Changing a nanobody at the surface of a c-type cytochrome

The surface this nanobody covers, on a c-type cytochrome from Rhodobacterales, has three parts: a helical stretch bearing two adjacent isoleucines, a loop rich in acidic residues, and a second loop mixing charged and hydrophobic side chains.

Target sequence: MLRAASLLFVSFAVTPAWATENGLGQGIFNTNCIICHGETGAGDDETPDIRGIPLGALRRALHGFDKMPEFALDDDAVAALHAYLRSLDPES

Starting nanobody: QVQLQESGGGLVQPGGSLRLSCAASGDISNFVALGWYRQSPGKQRELVATIRSSGKTGHVYSVKGRFTISRENAKNAWYLQMNSLKPEDTGVYYCHALFKTSSQSWGQGTQVTVSS

Co-folded model of the target and the binder:
């Protein structure tokens, strides 16, 4: 007797566009961060490693200091950037 | 607002060389970083090379050893020397400036085509 598979509603968790390839967080990084922090976010002897930066530290840095400009990002943009930077962390 | 203009693009055979130039219209003395980006068909714009106000340069792995960014201190201009060009380097190249005020300037782009 073949058991009929129940066709439940196909409710795939729709991943937000910013969490996929070329998402919002990657776009923000590529436009604003990469030019100083490098292709991987690792930085160098002038700029800090920002891979896996804690959210609080990211928020403080985005207000600007020394040679780092202020970046006016809304909460969704900051969250997307934070998630992208976490994805670059080799220990994540 | 500072305006940027690229020049030096064109058609070149694989293994060839091109030198891109970016000229800025105005004072760029408050820049934090200057750069070159490119956009290949069907792909997002990507960093190619950067030079910071300290003079420190960076190049992405795909162009390291082949491309060199430089700046003339006395001029409102920076350059991308592109050697050993490959078909994969084909795209529109944009110069870019990031300022301490968080403002950014982009050039309009120059086409580079590497075709056998």
């Amino acid at each position: 007797m073949l058991r009929a598979a129940s066709l439940l509603f196909v409710s795939f968790a729709v991943t937000p566009a910013w969490a996929t390839e070329n998402g919002l967080g990657q776009g923000i990084f590529n436009t604003n961060c990469i030019i100083c922090h490098g292709e991987t976010g690792a930085g160098d002897d002038e700029t800090p490693d920002i891979r896996g930066i804690p959210l609080g530290a990211l928020r403080r840095a985005l207000h600007g200091f020394d040679k780092m400009p202020e970046f006016a990002l809304d909460d969704d943009a900051v969250a997307a950037l934070h998630a992208y930077l976490r994805s670059l962390d080799p220990e994540s | 607002q500072v305006q940027l203009q690229e020049s030096g693009g064109g058609l070149v055979q694989p293994g060839g060389s091109l030198r891109l130039s970016c000229a800025a219209s105005g004072d760029i003395s408050n820049f934090v970083a200057l750069g070159w980006y490119r956009q290949s068909p069907g792909k997002q714009r990507e960093l190619v090379a950067t030079i910071r106000s300290s003079g420190k340069t960076g190049h992405v792995y795909s162009v390291k050893g082949r491309f060199t960014i430089s700046r003339e201190n006395a001029k409102n201009a920076w350059y991308l020397q592109m050697n050993s060009l490959k078909p994969e380097d084909t795209g529109v190249y944009y110069c870019h400036a990031l300022f301490k005020t968080s403002s950014q300037s982009w050039g309009q782009g120059t086409q580079v085509t590497v075709s056998s």

All structures and changes in binding described here are computed predictions, not measurements. Numbering runs sequentially along each chain, without an antibody scheme. Replacements are always in the binder, whose binding loops are CDR1, CDR2 and CDR3. Each variant is built from and compared with the parent sequence, meaning the best design so far.

Is the Thr50Lys/Ser102Asn variant a weaker or stronger partner for the target?

Result: Weaker, by prediction. In CDR2, Lys50 keeps threonine's packing and hydrogen bond with target Ile35. In CDR3, Asn102 still bonds to the backbone of target Glu70 and adds packing. These contacts do not explain the decline.

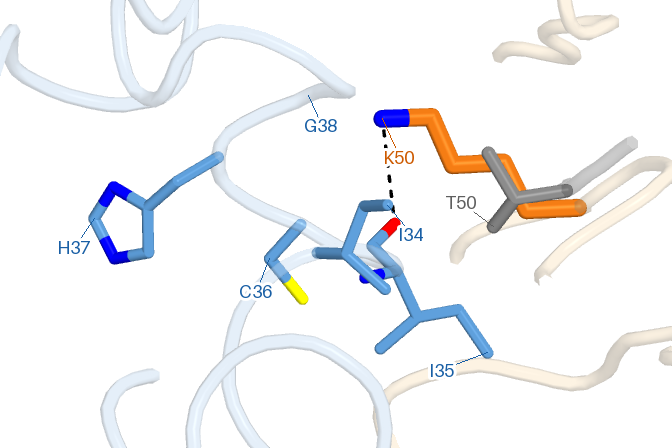
Thr50Lys near target Ile35 and Cys36, with the old side chain gray, the new one orange and target residues blue. The close-ups each come from a single predicted structure, whose polar contacts are dashed; the description keeps to bonds found in a majority of the models.

Would the Thr50Val/Lys56Ser variant be a stronger or a weaker candidate for binding the target?

Result: Much weaker, the prediction suggests, and no reliable complex emerges. Valine lacks the hydroxyl that lets Thr50 bond to the backbone of target Ile35, and serine cannot reproduce the salt bridge from Lys56 to target Asp45. Either CDR2 change may contribute.

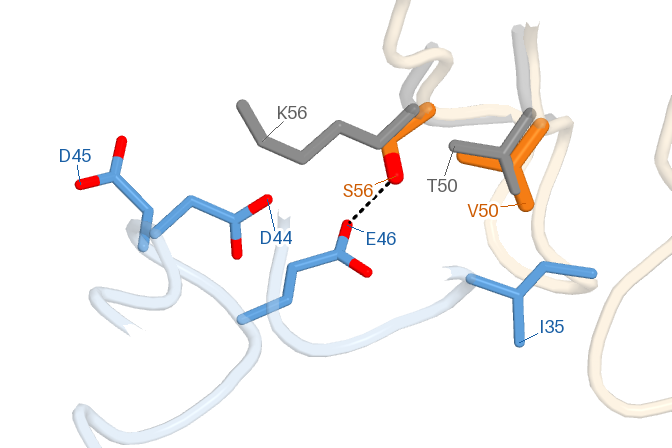
Lys56Ser and Thr50Val beside target Ile35, Asp44, Asp45 and Glu46.

Is binding to the target preserved in the Arg52Lys/Ser102Ala variant?

Result: Preserved and improved, as modelled. Lys52 in CDR2 keeps arginine's contacts with target Cys36 and Asp44, exchanging a salt bridge to Glu46 for a hydrogen bond to Thr47. Ala102 gives up the bond to target Glu70 and rests against Phe71, a plausible match of methyl group and aromatic ring. Binder His96 also meets target Ile35. Neither replacement can be credited alone, and both enter the parent sequence.

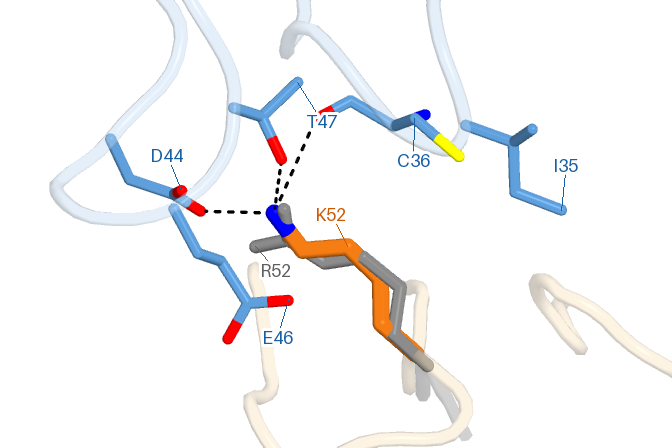
Arg52Lys among target Cys36, Asp44, Glu46 and Thr47.

Judge the Thr50Glu/Leu98Tyr/Phe99His variant: does binding to the target drop?

Result: Yes, predicted binding drops sharply, with no dependable placement. In the parent sequence, Thr50 and CDR3's Leu98 both lie against target Ile35, while Phe99 only grazes target Pro69. A charge and a larger, more polar ring probably suit that isoleucine poorly.

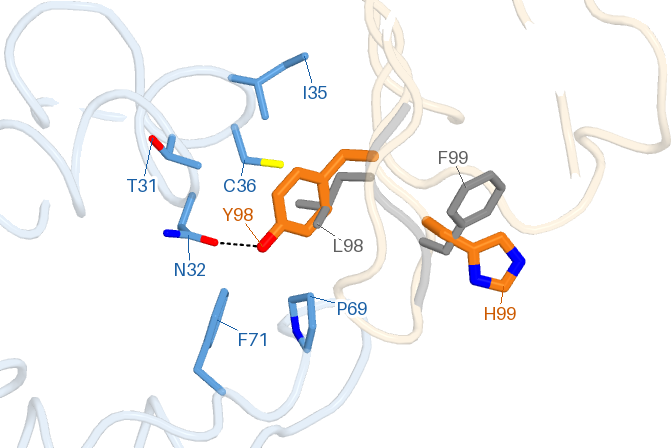
Leu98Tyr and Phe99His near target Ile35, Pro69 and Phe71.

Is the Thr50Val/Ser53Asp/Lys100Glu variant a weaker or stronger partner for the target?

Result: Far weaker, it appears from the modelling. Asp53 turns a hydrogen bond with target Lys67 into a salt bridge. However, Val50 loses the bond to the backbone of target Ile35, and Glu100 in CDR3 lets go of target Asp66 and Lys67. Those losses may outweigh the new charge pair.

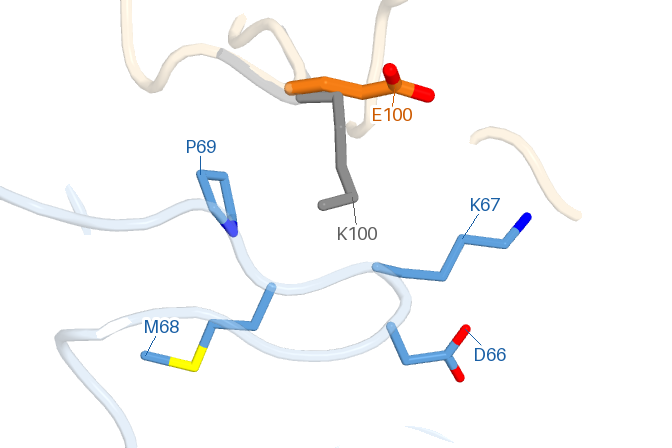
Lys100Glu beside the target loop from Asp66 to Pro69.

Would the Ala33Phe/Ala102Arg variant be a stronger or a weaker candidate for binding?

Result: Much weaker, as computed, and its position on the target is uncertain. Ala33 in CDR1 normally touches target Ile35, and Ala102 touches target Phe71. Such large replacements may crowd these close nonpolar contacts.

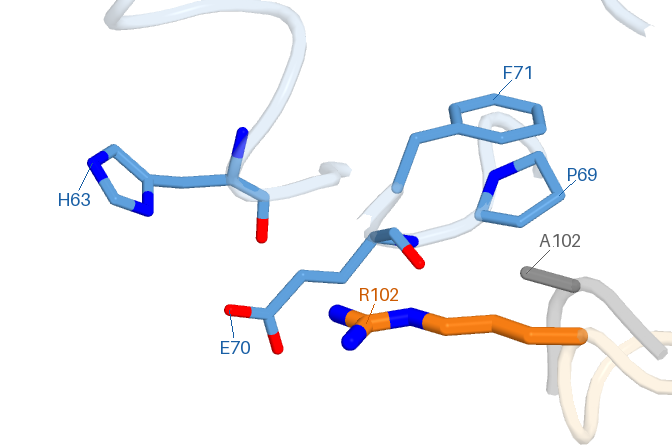
Ala102Arg, laid onto the parent's pose, near target Glu70 and Phe71.

Is binding to the target preserved in the Ser54Thr/Phe99Pro variant?

Result: No, it's predicted to be greatly reduced. Thr54 in CDR2 keeps the hydrogen bond to target Glu46 and adds packing, while position 99 stays marginal. The contacts offer no explanation, though proline could restrict the shape of CDR3.

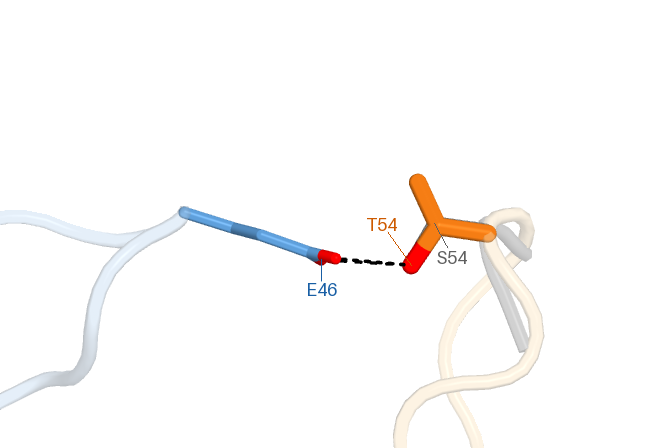
Ser54Thr next to target Glu46.

Judge the Gly35Ile/Leu98Asn variant: does binding drop?

Result: Yes, modelled binding drops steeply, leaving no trustworthy arrangement. Binder Gly35, in CDR1, sits at the edge of target Ile35 and may have little room for a side chain. Asparagine also puts a polar amide where Leu98 covers target Ile35 and Phe71.

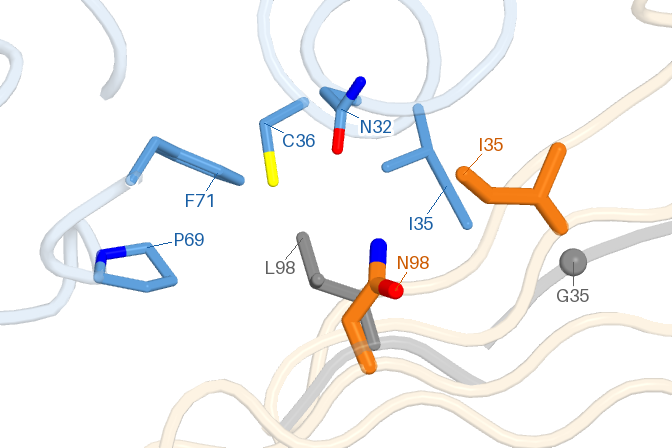
Leu98Asn and Gly35Ile, overlaid on the parent's pose, near target Ile35 and Phe71.

Is the Gly35Ser/Leu98Val/Thr101Val variant a weaker or stronger partner?

Result: Far weaker, by prediction, with no clear docking position. Valine is hydrophobic but may be too short to span target Ile35 and Phe71 as Leu98 does. Binder Gly35 and Thr101 make only glancing contacts, yet their replacements could also matter.

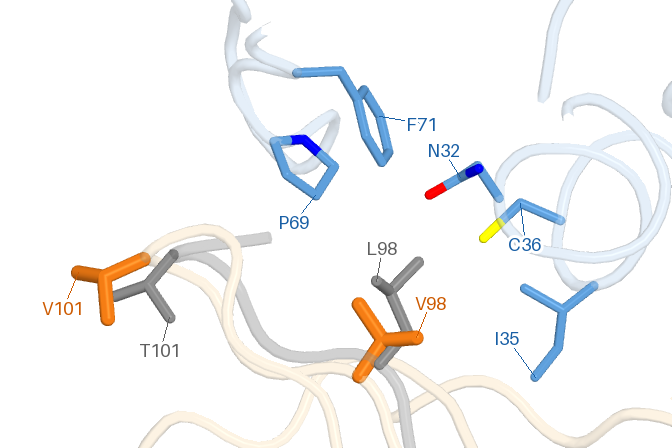
Leu98Val and Thr101Val, placed on the parent's pose, with target Ile35, Pro69 and Phe71.

Would the Leu34Phe/Ser54Arg/Lys56Leu variant be a stronger or a weaker candidate?

Result: Weaker, it seems from the prediction. Arg54 loses serine's hydrogen bond and hardly reaches target Glu46, so a nearby opposite charge does not guarantee a salt bridge. Leu56 still lies against target Asp44 and Glu46 but cannot pair with Asp45. Binder position 34 remains peripheral.

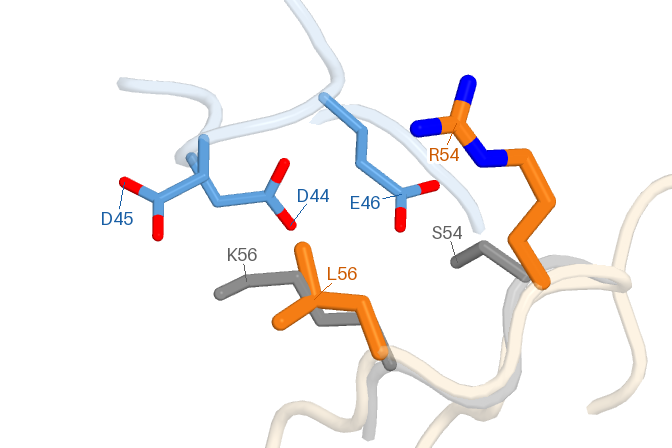
Lys56Leu and Ser54Arg by target Asp44, Asp45 and Glu46.

Is binding preserved in the Ser54Arg/Ala102Lys/Gln104Ser variant?

Result: No, computed binding is much reduced. Lys102 adds contact with target Glu70, but Ser104 loses glutamine's hydrogen bonds to target Thr31 and Asn32, presumably for lack of reach. Arg54 touches target Glu46 without bonding, and Lys100 leaves target Lys67. The missing hydrogen bonds are a likely cost.

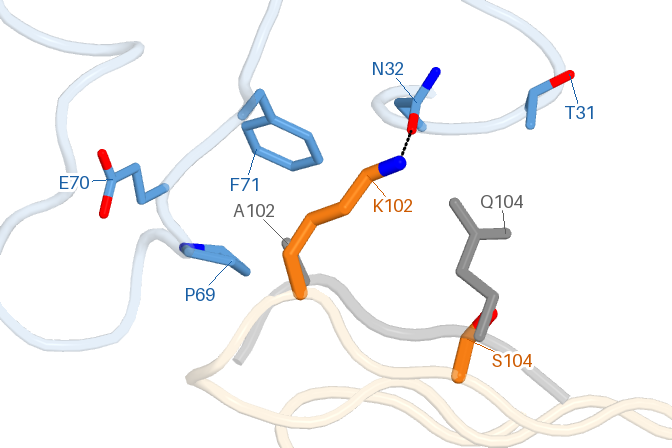
Ala102Lys and Gln104Ser with target Thr31, Asn32, Glu70 and Phe71.

Judge the Gly35Pro/Lys100Tyr variant: does binding to the target drop?

Result: Yes, it is expected to drop a long way. Binder Pro35 and Tyr37 gain packing against target Ile35, while Ala33 loses it. New polar contacts form with target Thr31 and Glu46, but binder positions 50, 52 and 100 lose their bonds to the target backbone. The rearrangement seems a poor exchange.

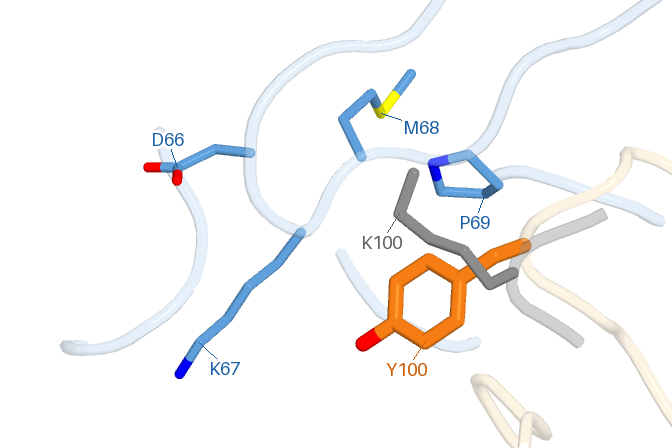
Lys100Tyr near target Asp66 and Lys67.

Is the Lys56Phe/Lys100Arg variant a weaker or stronger partner for the target?

Result: Weaker, as modelled. Phe56 stays against the acidic loop without the salt bridge to target Asp45. Arg100 retains the bond to the backbone of target Asp66 but no longer leans on target Lys67. The two effects cannot be separated.

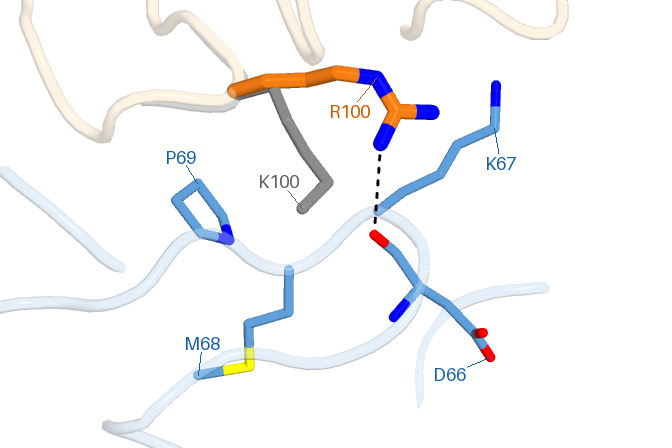
Lys100Arg alongside target Asp66 and Lys67.

Would the Leu34Glu/Thr101Val variant be a stronger or a weaker candidate for binding?

Result: Weaker, the computation suggests. Both positions scarcely meet the target, before or after. Binder Lys100 and Ala102 gain backbone hydrogen bonds with target Glu70, while Lys100 slips off target Lys67. These contacts do not clearly explain the result; a charge at binder position 34 might disturb the nanobody's own packing.

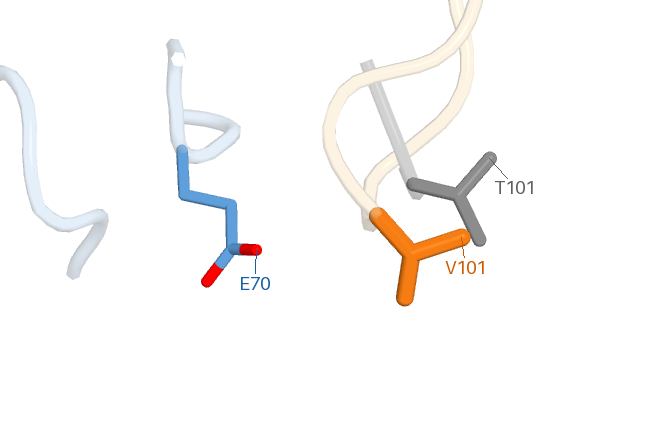
Thr101Val beside target Glu70.

Is binding to the target preserved in the Ala33Asn/Phe99Tyr/Thr101Met variant?

Result: No, predicted binding is severely reduced, and the complex is poorly defined. Of the three original residues, only Ala33 sits firmly against the target, at Ile35. A larger, polar side chain there is a reasonable suspect, though unproven.

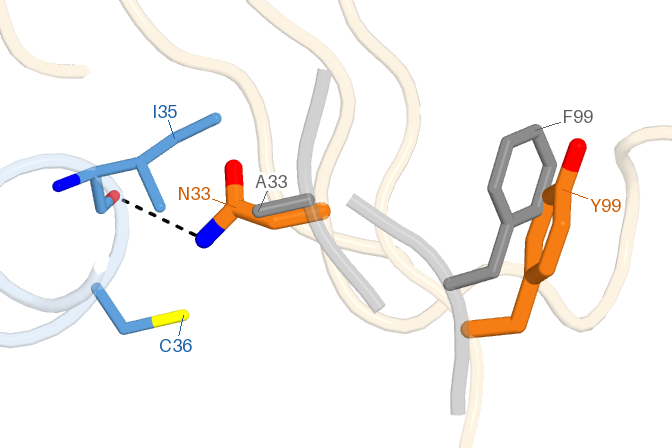
Ala33Asn and Phe99Tyr near target Ile35 and Cys36.

Judge the Lys52Arg/Ser54Gly/Ala102Val variant: does binding drop?

Result: Yes, it drops heavily in the prediction. Arg52 regains the salt bridge to target Glu46 but lacks lysine's hydrogen bonds to target Cys36 and Thr47. Gly54 has no hydroxyl to offer target Glu46. Val102 touches more surface, yet binder His96, Lys100 and Gln104 each lose a contact, although Lys100 gains another. Broader packing apparently fails to compensate.

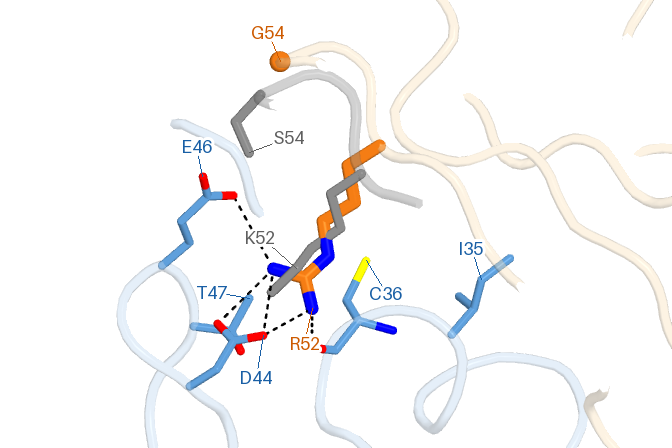
Lys52Arg and Ser54Gly among target Cys36, Asp44, Glu46 and Thr47.

Is the Val32Phe/Ala33Val/Leu34Tyr variant a weaker or stronger partner?

Result: Much weaker, by computation, with no convincing bound structure. Three consecutive CDR1 residues grow where Ala33 fits against target Ile35 and its neighbors merely brush the surface. The added bulk may spoil that fit or reshape the loop.

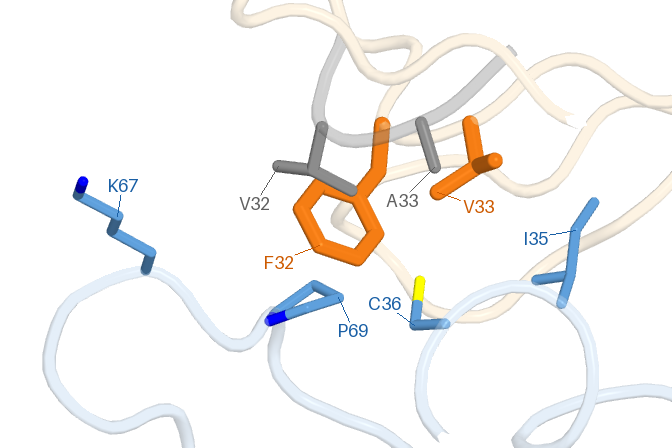
Val32Phe and Ala33Val with target Ile35, Lys67 and Pro69.

Would the Gly35Asp/Ser54Thr/Lys56Arg variant be a stronger or a weaker candidate?

Result: Far weaker, the modelling suggests, and its contacts cannot be assigned reliably. Thr54 and Arg56 conserve the hydroxyl and positive charge facing the acidic loop. Binder Asp35 is the more drastic change and might bury a charge beside target Ile35.

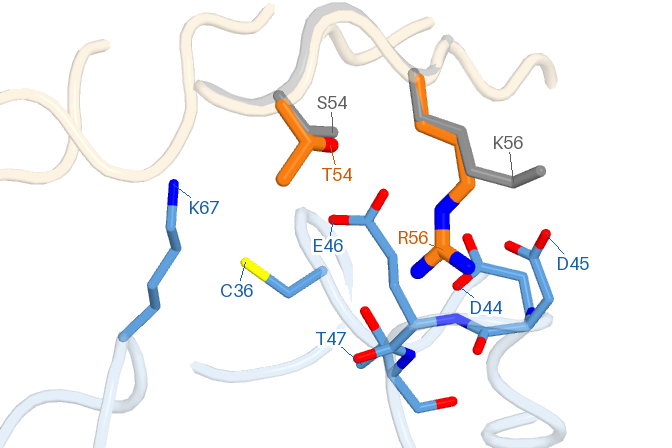
Lys56Arg and Ser54Thr, superimposed on the parent's pose, near target Asp44, Asp45 and Glu46.

Is binding to the target preserved in the Phe31Leu/Lys56Tyr/Gly58Lys variant?

Result: Preserved and improved, by prediction. Where glycine makes no lasting contact, Lys58 in CDR2 forms a salt bridge with target Asp44 and a hydrogen bond to the backbone of Gly43. Tyr56 keeps the packing against target Asp44 and Glu46 but gives up the Asp45 bridge, and position 31 stays off the interface. Lys52 loses its bond to target Cys36, and His96 its contact with target Ile35. Lys58 plausibly offsets these losses, though it is not tested alone. All three replacements are kept.

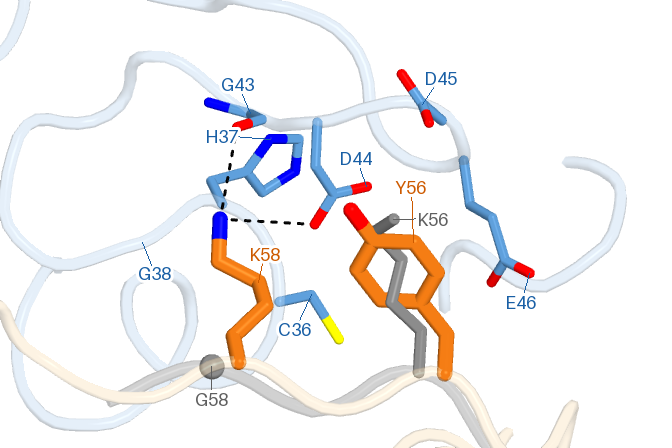
Lys56Tyr and Gly58Lys along the target loop from Gly43 to Glu46.

The best design overall is Phe31Leu/Arg52Lys/Lys56Tyr/Gly58Lys/Ser102Ala. It is predicted to bind far better than the starting nanobody, with moderate confidence in the modelled interface.

Final sequence: QVQLQESGGGLVQPGGSLRLSCAASGDISNLVALGWYRQSPGKQRELVATIKSSGYTKHVYSVKGRFTISRENAKNAWYLQMNSLKPEDTGVYYCHALFKTASQSWGQGTQVTVSS

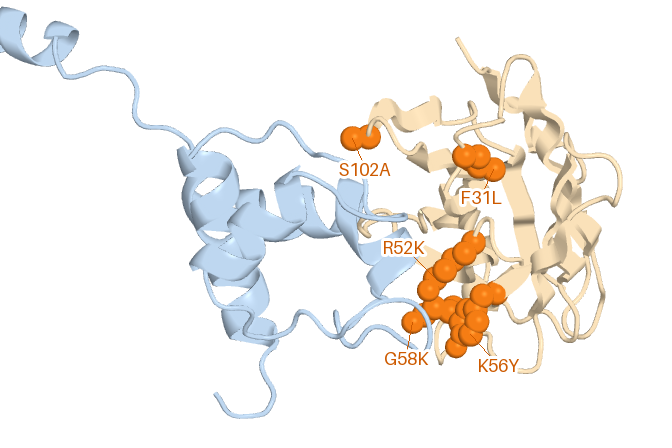
The whole final complex, with the target pale blue, the binder pale orange and side chains that differ from the start as orange spheres.

What does this target want from a binder? Because replacements always come in groups, preferences at single positions are inferences. Around target Ile35 and Phe71, the predictions favor a close, largely nonpolar fit: small binder residues at Ala33, Gly35 and Ala102, leucine at 98, and Thr50 to combine packing with a hydrogen bond. Framework Tyr37 and Leu47 cover target Ile34, while framework Val60 and Tyr61 meet target Glu39.

At the acidic loop, they favor binder lysines at 52 and 58 paired with target Asp44, a small hydrogen bond donor at Ser54, and a side chain at 56 large enough to lie along the loop, which need not be charged. In CDR3, they favor the long donors Lys100, reaching the backbone of target Asp66 and Met68, and Gln104, reaching target Thr31 and Asn32.

The predictions disfavor variants that add bulk or charge around target Ile35, enlarge binder position 102, introduce proline into these loops, or give up several hydrogen bonds for extra packing.